# Recognition of a Spirosoma DUF2442 protein by a nanobody

The target was a DUF2442 domain-containing protein from Spirosoma.

Target sequence: MRFLTNIKPISNHRLVCTFDNGVEKIADITQYLGAEAFKPLRDLDEFNKVQNKEYYVEWLDGEVDLSADTLWHIGVVLQNV

Starting nanobody: AVQLQASGGGFVQPGGSLRLSCAASGFNFDLYYMNWFRQAPGKEREFVSEINPDGGSTYYADSVKGRFTISRDNSKNTVYLQMNSLRAEDTATYYCAKQIFGGSPEDGSYYWGQGTQVTVSS

Here is the predicted structure of the unmutated complex.
Amino acid sequence: MRFLTNIKPISNHRLVCTFDNGVEKIADITQYLGAEAFKPLRDLDEFNKVQNKEYYVEWLDGEVDLSADTLWHIGVVLQNV
Amino acid sequence: AVQLQASGGGFVQPGGSLRLSCAASGFNFDLYYMNWFRQAPGKEREFVSEINPDGGSTYYADSVKGRFTISRDNSKNTVYLQMNSLRAEDTATYYCAKQIFGGSPEDGSYYWGQGTQVTVSS
């Protein structure tokens, strides 16, 4: 079970996710913005207020949330050249 | 803020019944799975029951199957646990929980309410 040691919002509704094993991934949240629960995040000011809760992230004091497992699954590993 | 207020606990004799209620606020209740968990003194919190958003699918721990029934009323933002045929081993603090989107029982990611005490003794 993976947990987040850091979360950083970046442009275009993406999150840079750092996990407990040191892996970093970029997760694109755009696919969730159509879901009723995630509609408030269409406002980038609200999206950028993401809070790390280790096994999940939340926005709006818990009204919107997403598991770290989901972020791990959808995320793309950052590659160094 | 997410608020989950469990109530309906109390003292009951073995074989008795109780109905727990959990009032929810601060999120779109009808979009989320809701759960009941319990924790006895000196033990880890354990899964009791789960209900999907529309109430059409329910799941129970083996220890409570046939005795407990989870239900929900989305018009009242409330989830219920009907507990029948209570036993001494059902004594615990019972918690309702909002499941995290994309989470699972094993990842430990839930919003928790304050629990309600259920005590089953002669």

The target site comprised strand residues Y56, E58 and E63 to S67, helical residues Y32, E36 to F38 and T70, and nearby loops. Numbering is sequential along each chain, not by antibody convention, and residues below belong to the binder unless marked as the target's. All structures and binding effects described here were inferred by computation, not observed.

## 1. G102R

The backbone of G102, in CDR3, hydrogen-bonded to target S67 and T70. With G102R, the predicted association deteriorated sharply. No reliable complex emerged, perhaps because so close a backbone approach left no room for arginine. The starting design remained the current lead.

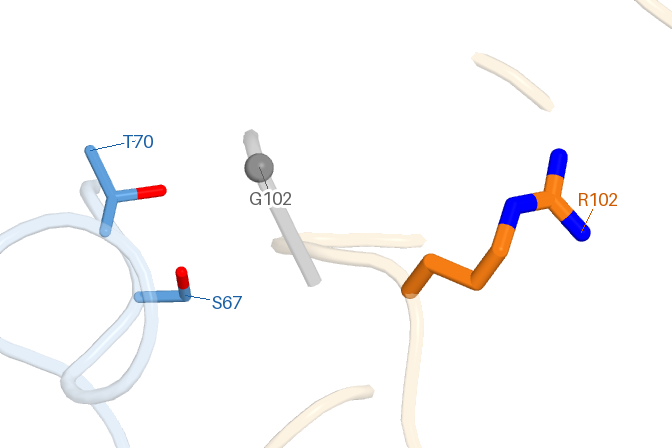
G102R is overlaid on the earlier pose beside target S67 and T70, with the old residue gray, the new one orange and the target blue. Dashes in these pictures mark polar contacts in a single prediction; the text counts only contacts that most of the models share.

## 2. I100L

I100, in CDR3, rested against target Y56, D65, L66 and S67. The I100L variant was predicted to bind far more weakly than the current lead, and its placement was uncertain. Leucine keeps the size and hydrophobicity but moves the branch point, so shape probably mattered here.

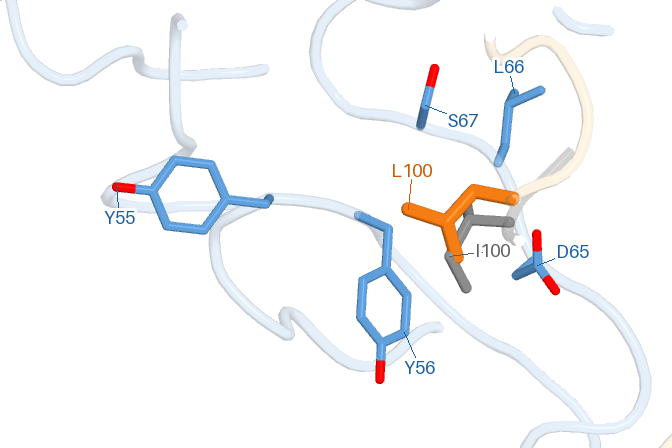
I100L is shown with target Y55, Y56, D65, L66 and S67.

## 3. F101Y/Y111N

In CDR3, F101 lay against target Y32, F38 and L66, while Y111 touched target Y56, G62 and D65 and hydrogen-bonded to target E58. The computed reading of F101Y/Y111N was a large loss of affinity. No dependable pose resulted. Removing the ring at 111 was a plausible cause, though the pair did not isolate it.

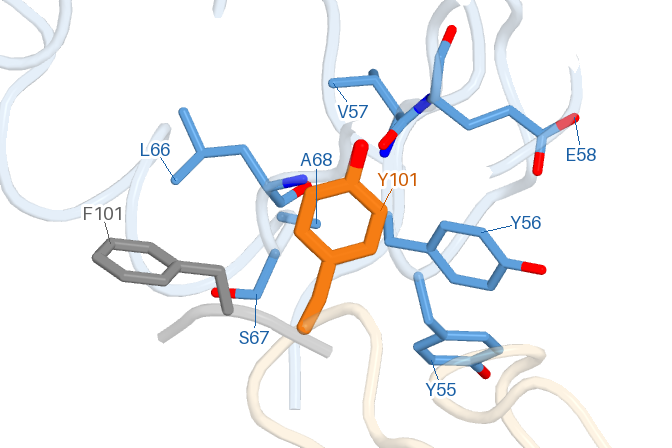
F101Y is overlaid on the earlier pose, with target Y55 to E58 and L66 to A68.

## 4. S109V

S109, in CDR3, hydrogen-bonded to the backbone of target Y55. In a word, the prediction for S109V was neutral. Valine made no lasting contact, F27 reached target E63, and I100 left target L66. The serine's bond appeared dispensable, but the mutation was not kept.

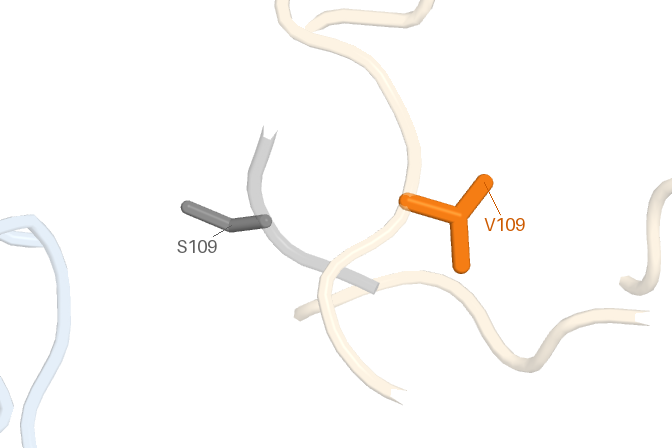
S109V is shown with the old binder overlaid on the new pose and no target residue near enough to draw.

## 5. N28A/F101Y

N28, in CDR1, grazed target E36, and F101 occupied the hydrophobic patch of target Y32, F38 and L66. After N28A/F101Y, predicted affinity was about the same, and the current lead stood. A28 had no steady partner, while Y101 kept the patch and the backbone bonds to target D65 and S67. This tolerance pointed toward Y111N as the liability in candidate 3.

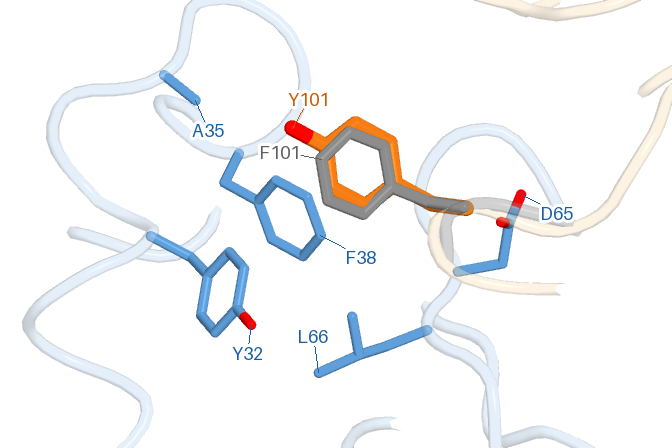
F101Y is shown with target Y32, A35, F38, D65 and L66.

## 6. F101V

Besides its ring contacts, F101 used its backbone to bond to target D65 and S67. F101V registered as level in predicted affinity and was not retained. Valine lost target Y32 but kept target F38, L66 and the backbone bonds, and F27 again met target E63. An aromatic ring therefore seemed optional.

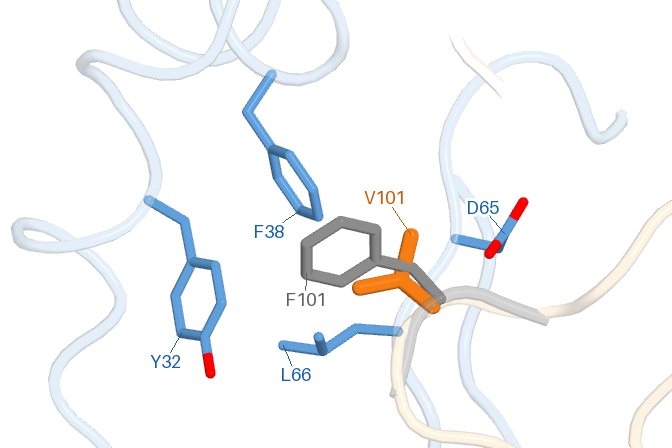
F101V is shown with target Y32, F38, D65 and L66.

## 7. D30S/Y110H

Neither D30 in CDR1 nor Y110 in CDR3 consistently touched the target. With D30S/Y110H, the modelled association improved, and this candidate became the current lead. Neither new residue made steady contact. F27 gained target E63, but it had also done so in neutral candidates, so the contacts did not explain the improvement.

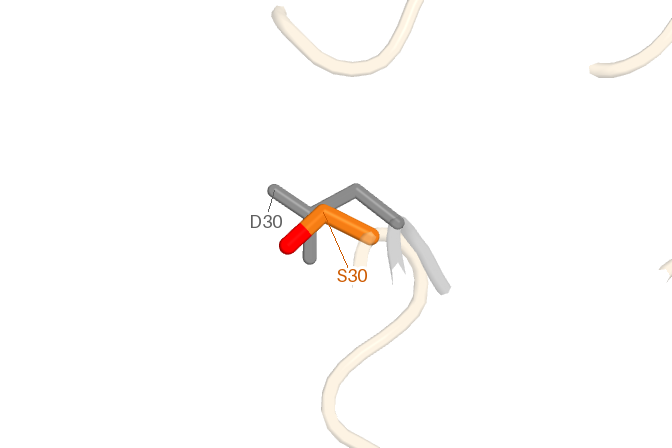
D30S is shown with no target residue near enough to draw.

## 8. G102L/G103T

In the current lead, the G102 backbone bonded to target S67, which G103 brushed. The G102L/G103T variant was expected to bind far more weakly and could not be placed reliably. Glycine permits tight turns and close approaches, either of which larger residues may have prevented.

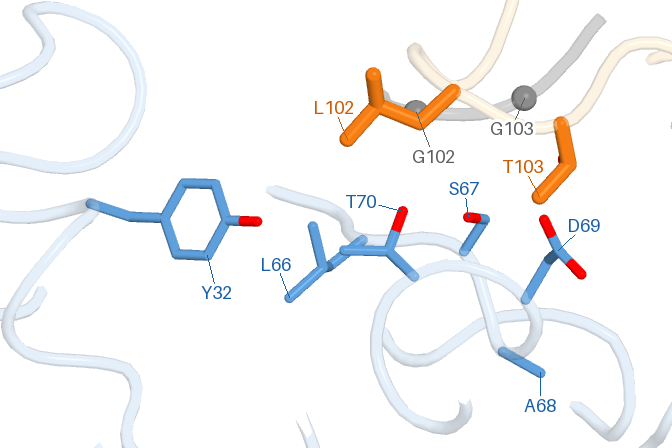
G102L/G103T is overlaid on the earlier pose, with target Y32 and L66 to T70.

## 9. L31I/Y111N

L31, in CDR1, leaned on target E36 and A37, while Y111 engaged target Y56, E58 and G62. The computed verdict on L31I/Y111N was a steep loss of affinity, without a trustworthy pose. This second setback involving Y111N suggested that asparagine was too short to replace tyrosine, although L31I may have contributed.

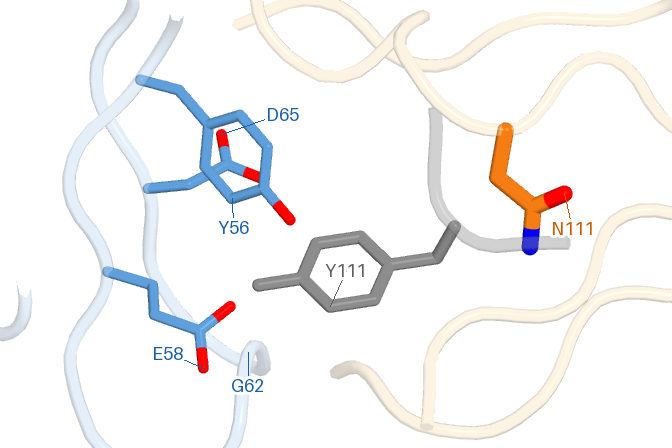
Y111N is shown with target Y56, E58, G62 and D65.

## 10. G26Y/I100M

G26, in CDR1, skimmed target E63, and I100 sat against target Y56 and D65 to S67. Put briefly, predicted binding for G26Y/I100M was worse. The pose was unresolved. Flexible methionine may have fitted less snugly than isoleucine, or replacing the glycine may have strained CDR1.

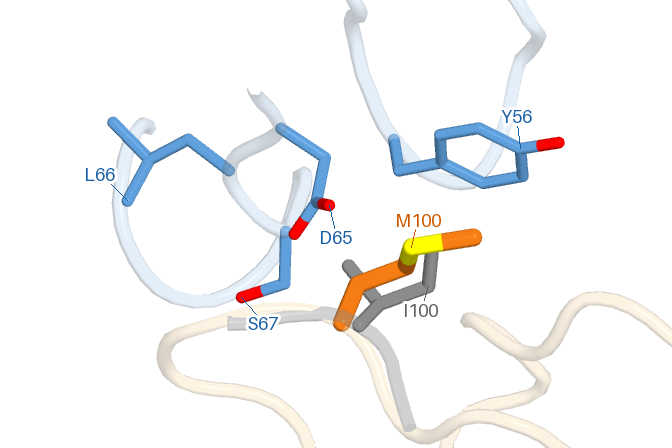
I100M is shown with target Y56, D65, L66 and S67.

## 11. G102A/S109R

G102 bonded through its backbone to target S67, and S109 lightly touched target Y55 and Y56. After G102A/S109R, computed affinity was much lower, and no convincing complex formed. Given the earlier results at 102, even a methyl group may have been too much, but the arginine could not be cleared of blame.

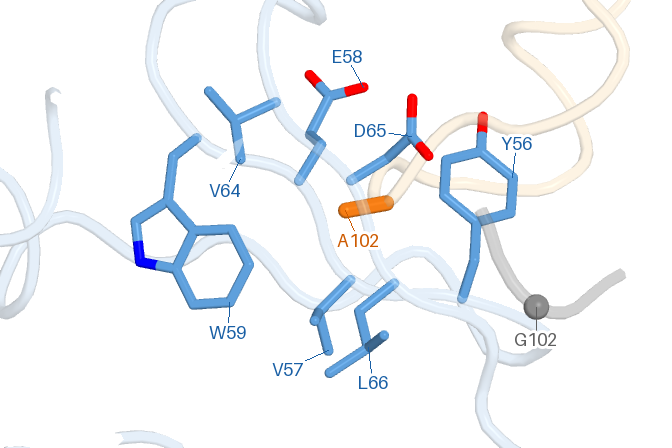
G102A is overlaid on the earlier pose, with target Y56 to W59 and V64 to L66.

## 12. Y32I/S109M

The binder's Y32, in CDR1, touched target A37 and bonded to the backbone of target E63, while S109 grazed target Y55 and Y56. Y32I/S109M came out flat in predicted affinity and was set aside. I32 lost steady contact and I100 left target L66, whereas M109 reached target M1 and Y55. Losses and gains may have cancelled.

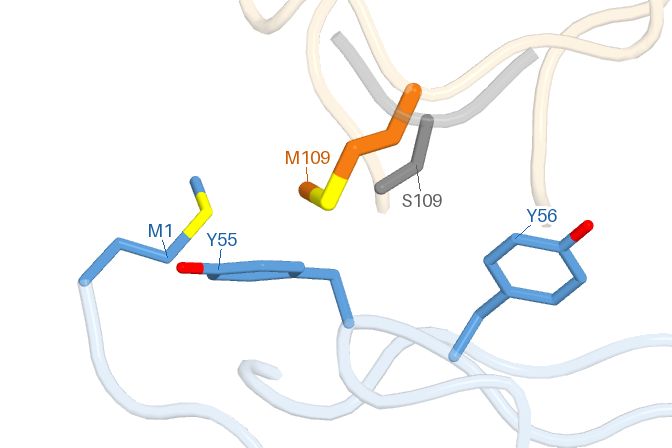
S109M is shown with target M1, Y55 and Y56.

## 13. L31A

L31 lay against the helical target residues E36 and A37. With L31A, the predicted association improved, and the mutation joined the current lead. Alanine kept target A37, while binder Y32 exchanged its hydrogen bond to the target E63 backbone for one to target D65. A smaller neighbor plausibly let the tyrosine settle more favorably.

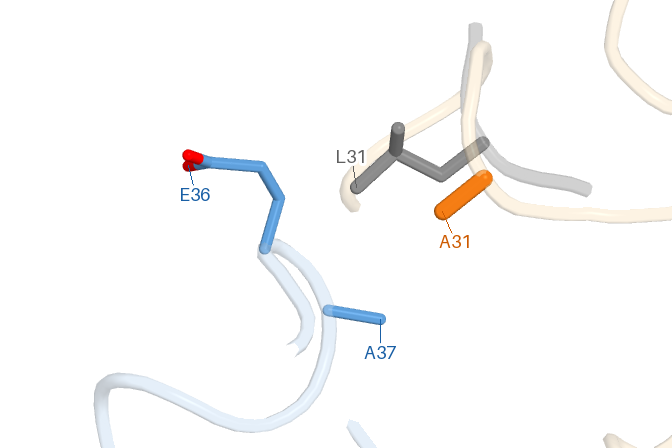
L31A is shown with target E36 and A37.

## 14. Y32N

Binder Y32 now touched target A37 and D65, bonding to both the side chain and backbone of the latter. The Y32N variant was predicted to bind more weakly than the current lead. Asparagine held no steady contact, presumably for lack of reach. Unlike candidate 12, this one had no second mutation that might compensate.

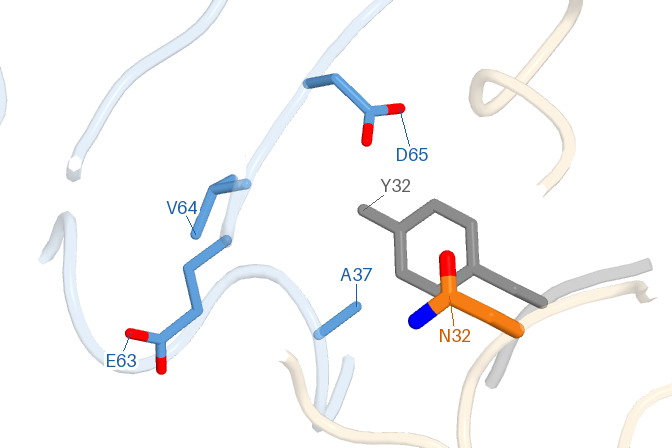
Y32N is shown with target A37, E63, V64 and D65.

## 15. D107A/Y111E

D107, in CDR3, touched target M1 and lay near the like-charged target D69. Y111 covered target Y56, G62 and D65 and bonded to target E58. The calculations on D107A/Y111E indicated a large loss of affinity, with no settled pose. Glutamate beside two target carboxylates probably cost more than any relief of repulsion at 107 could repay.

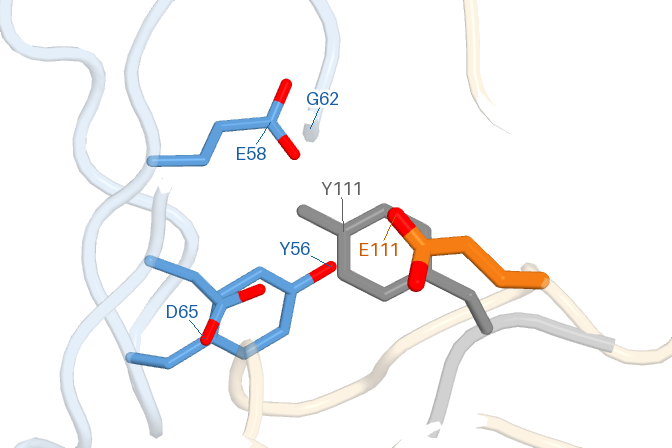
Y111E is overlaid on the earlier pose, with target Y56, E58, G62 and D65.

## 16. F101Y/S109P

F101 rested on target Y32, F38 and L66, while S109 only brushed target Y55 and Y56. In a word, predicted binding for F101Y/S109P was better, and both mutations entered the current lead. Y101 added target A37, P109 nestled against both target Y55 and Y56, and D107 drew back from target M1. Proline may have stiffened the loop usefully, since F101Y had brought no gain in candidate 5, but neither mutation was tested alone.

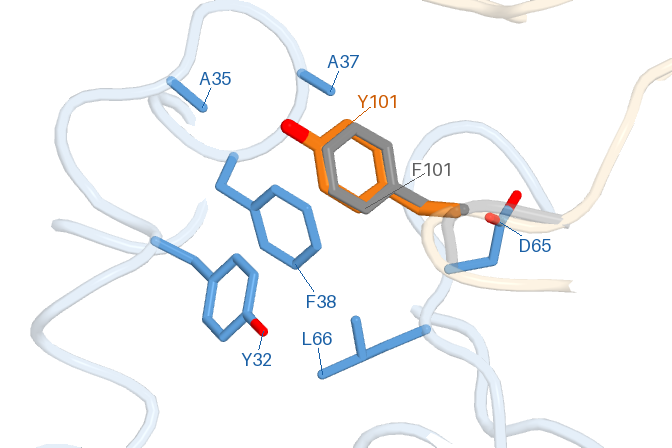
F101Y is shown with target Y32, A35, A37, F38, D65 and L66.

## 17. G56R/P109I

G56, in CDR2, had no steady target contact, and P109 lay against target Y55 and Y56. After G56R/P109I, modelled affinity was lower. Isoleucine kept both partners, R56 found none and D107 regained target M1, so the contacts offered no explanation. Altered backbone preferences in either loop were a possibility.

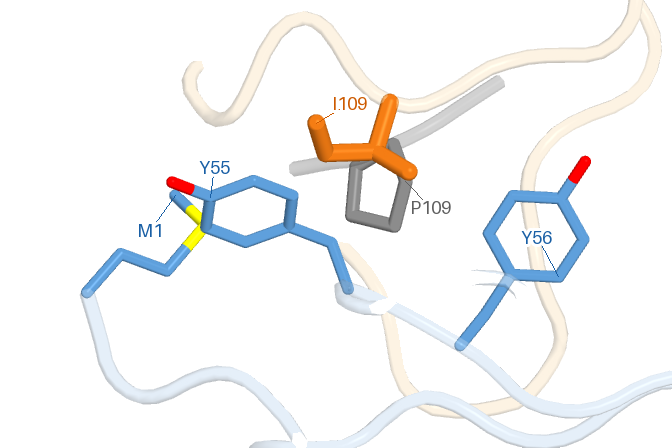
P109I is shown with target M1, Y55 and Y56.

## 18. K98G/D107E

K98, at the base of CDR3, formed a salt bridge with target D65 and bonded to the backbone of target G62. D107 grazed target M1. The computed reading of K98G/D107E was a severe loss of affinity. No reliable pose remained. Removing the positive partner of target D65 seemed a likelier cause than lengthening a peripheral acid.

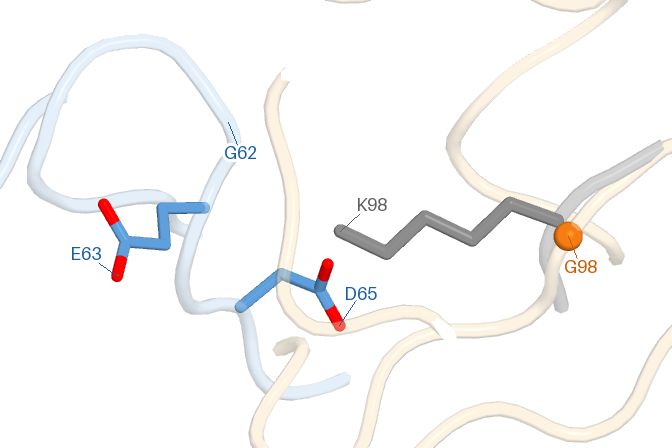
K98G is overlaid on the earlier pose, with target G62, E63 and D65.

## 19. Y101K/Y111R

Y101 contacted target Y32, A37, F38 and L66, and Y111 engaged target Y56, E58, G62 and D65. Y101K/Y111R registered a sharp fall in predicted affinity and could not be placed with confidence. Although the site was acidic, positive charges apparently could not replace the packing of these rings.

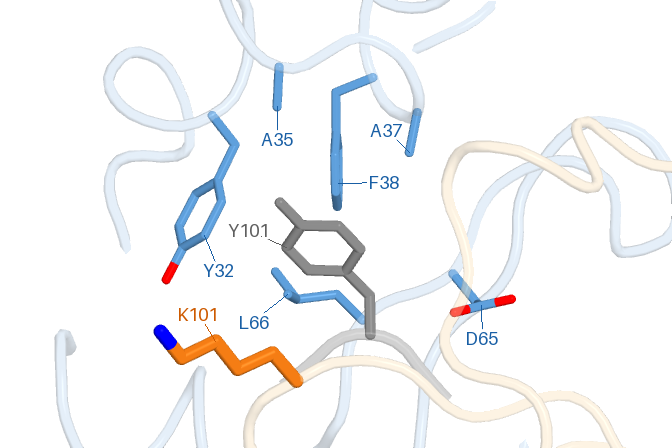
Y101K is overlaid on the earlier pose, with target Y32, A35, A37, F38, D65 and L66.

## What the target wants from a binder

Candidate 16 was the best overall. It carried D30S/L31A/F101Y/S109P/Y110H, had a confidently modelled interface and was predicted to bind far better than the starting design.

Final nanobody: AVQLQASGGGFVQPGGSLRLSCAASGFNFSAYYMNWFRQAPGKEREFVSEINPDGGSTYYADSVKGRFTISRDNSKNTVYLQMNSLRAEDTATYYCAKQIYGGSPEDGPHYWGQGTQVTVSS

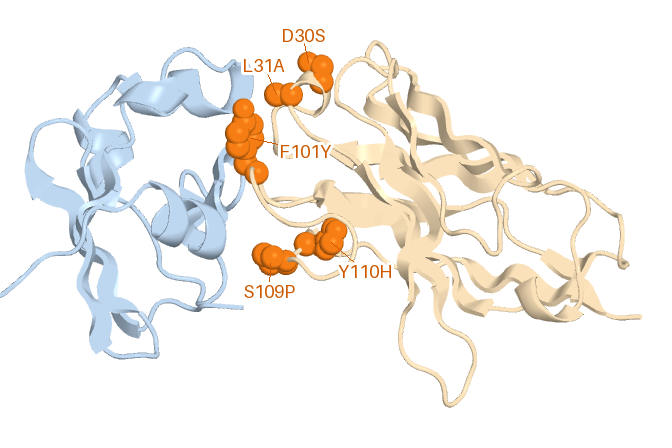
The final complex is shown with the target pale blue, the binder pale orange and side chains differing from the start as orange spheres.

The predictions favored a CDR3 held closely against the target strand around D65 to S67. That meant a positive K98 opposite target D65, a beta-branched I100, glycine at 102, and a Y111 able both to pack and to bond to target E58. Position 101 accepted phenylalanine, tyrosine or valine, each covering target F38 and L66 while preserving the backbone hydrogen bonds.

Around this core, the predictions favored a small residue at 31, a tyrosine at 32 reaching target D65, and proline at 109 together with Y101. D30S/Y110H helped as a pair, for unclear reasons. The clearest things to avoid were arginine at 102, altered branching at 100 and asparagine at 32. Paired mutations also argued against smaller side chains at 102, removing K98, and replacing Y111 with a short polar or charged residue.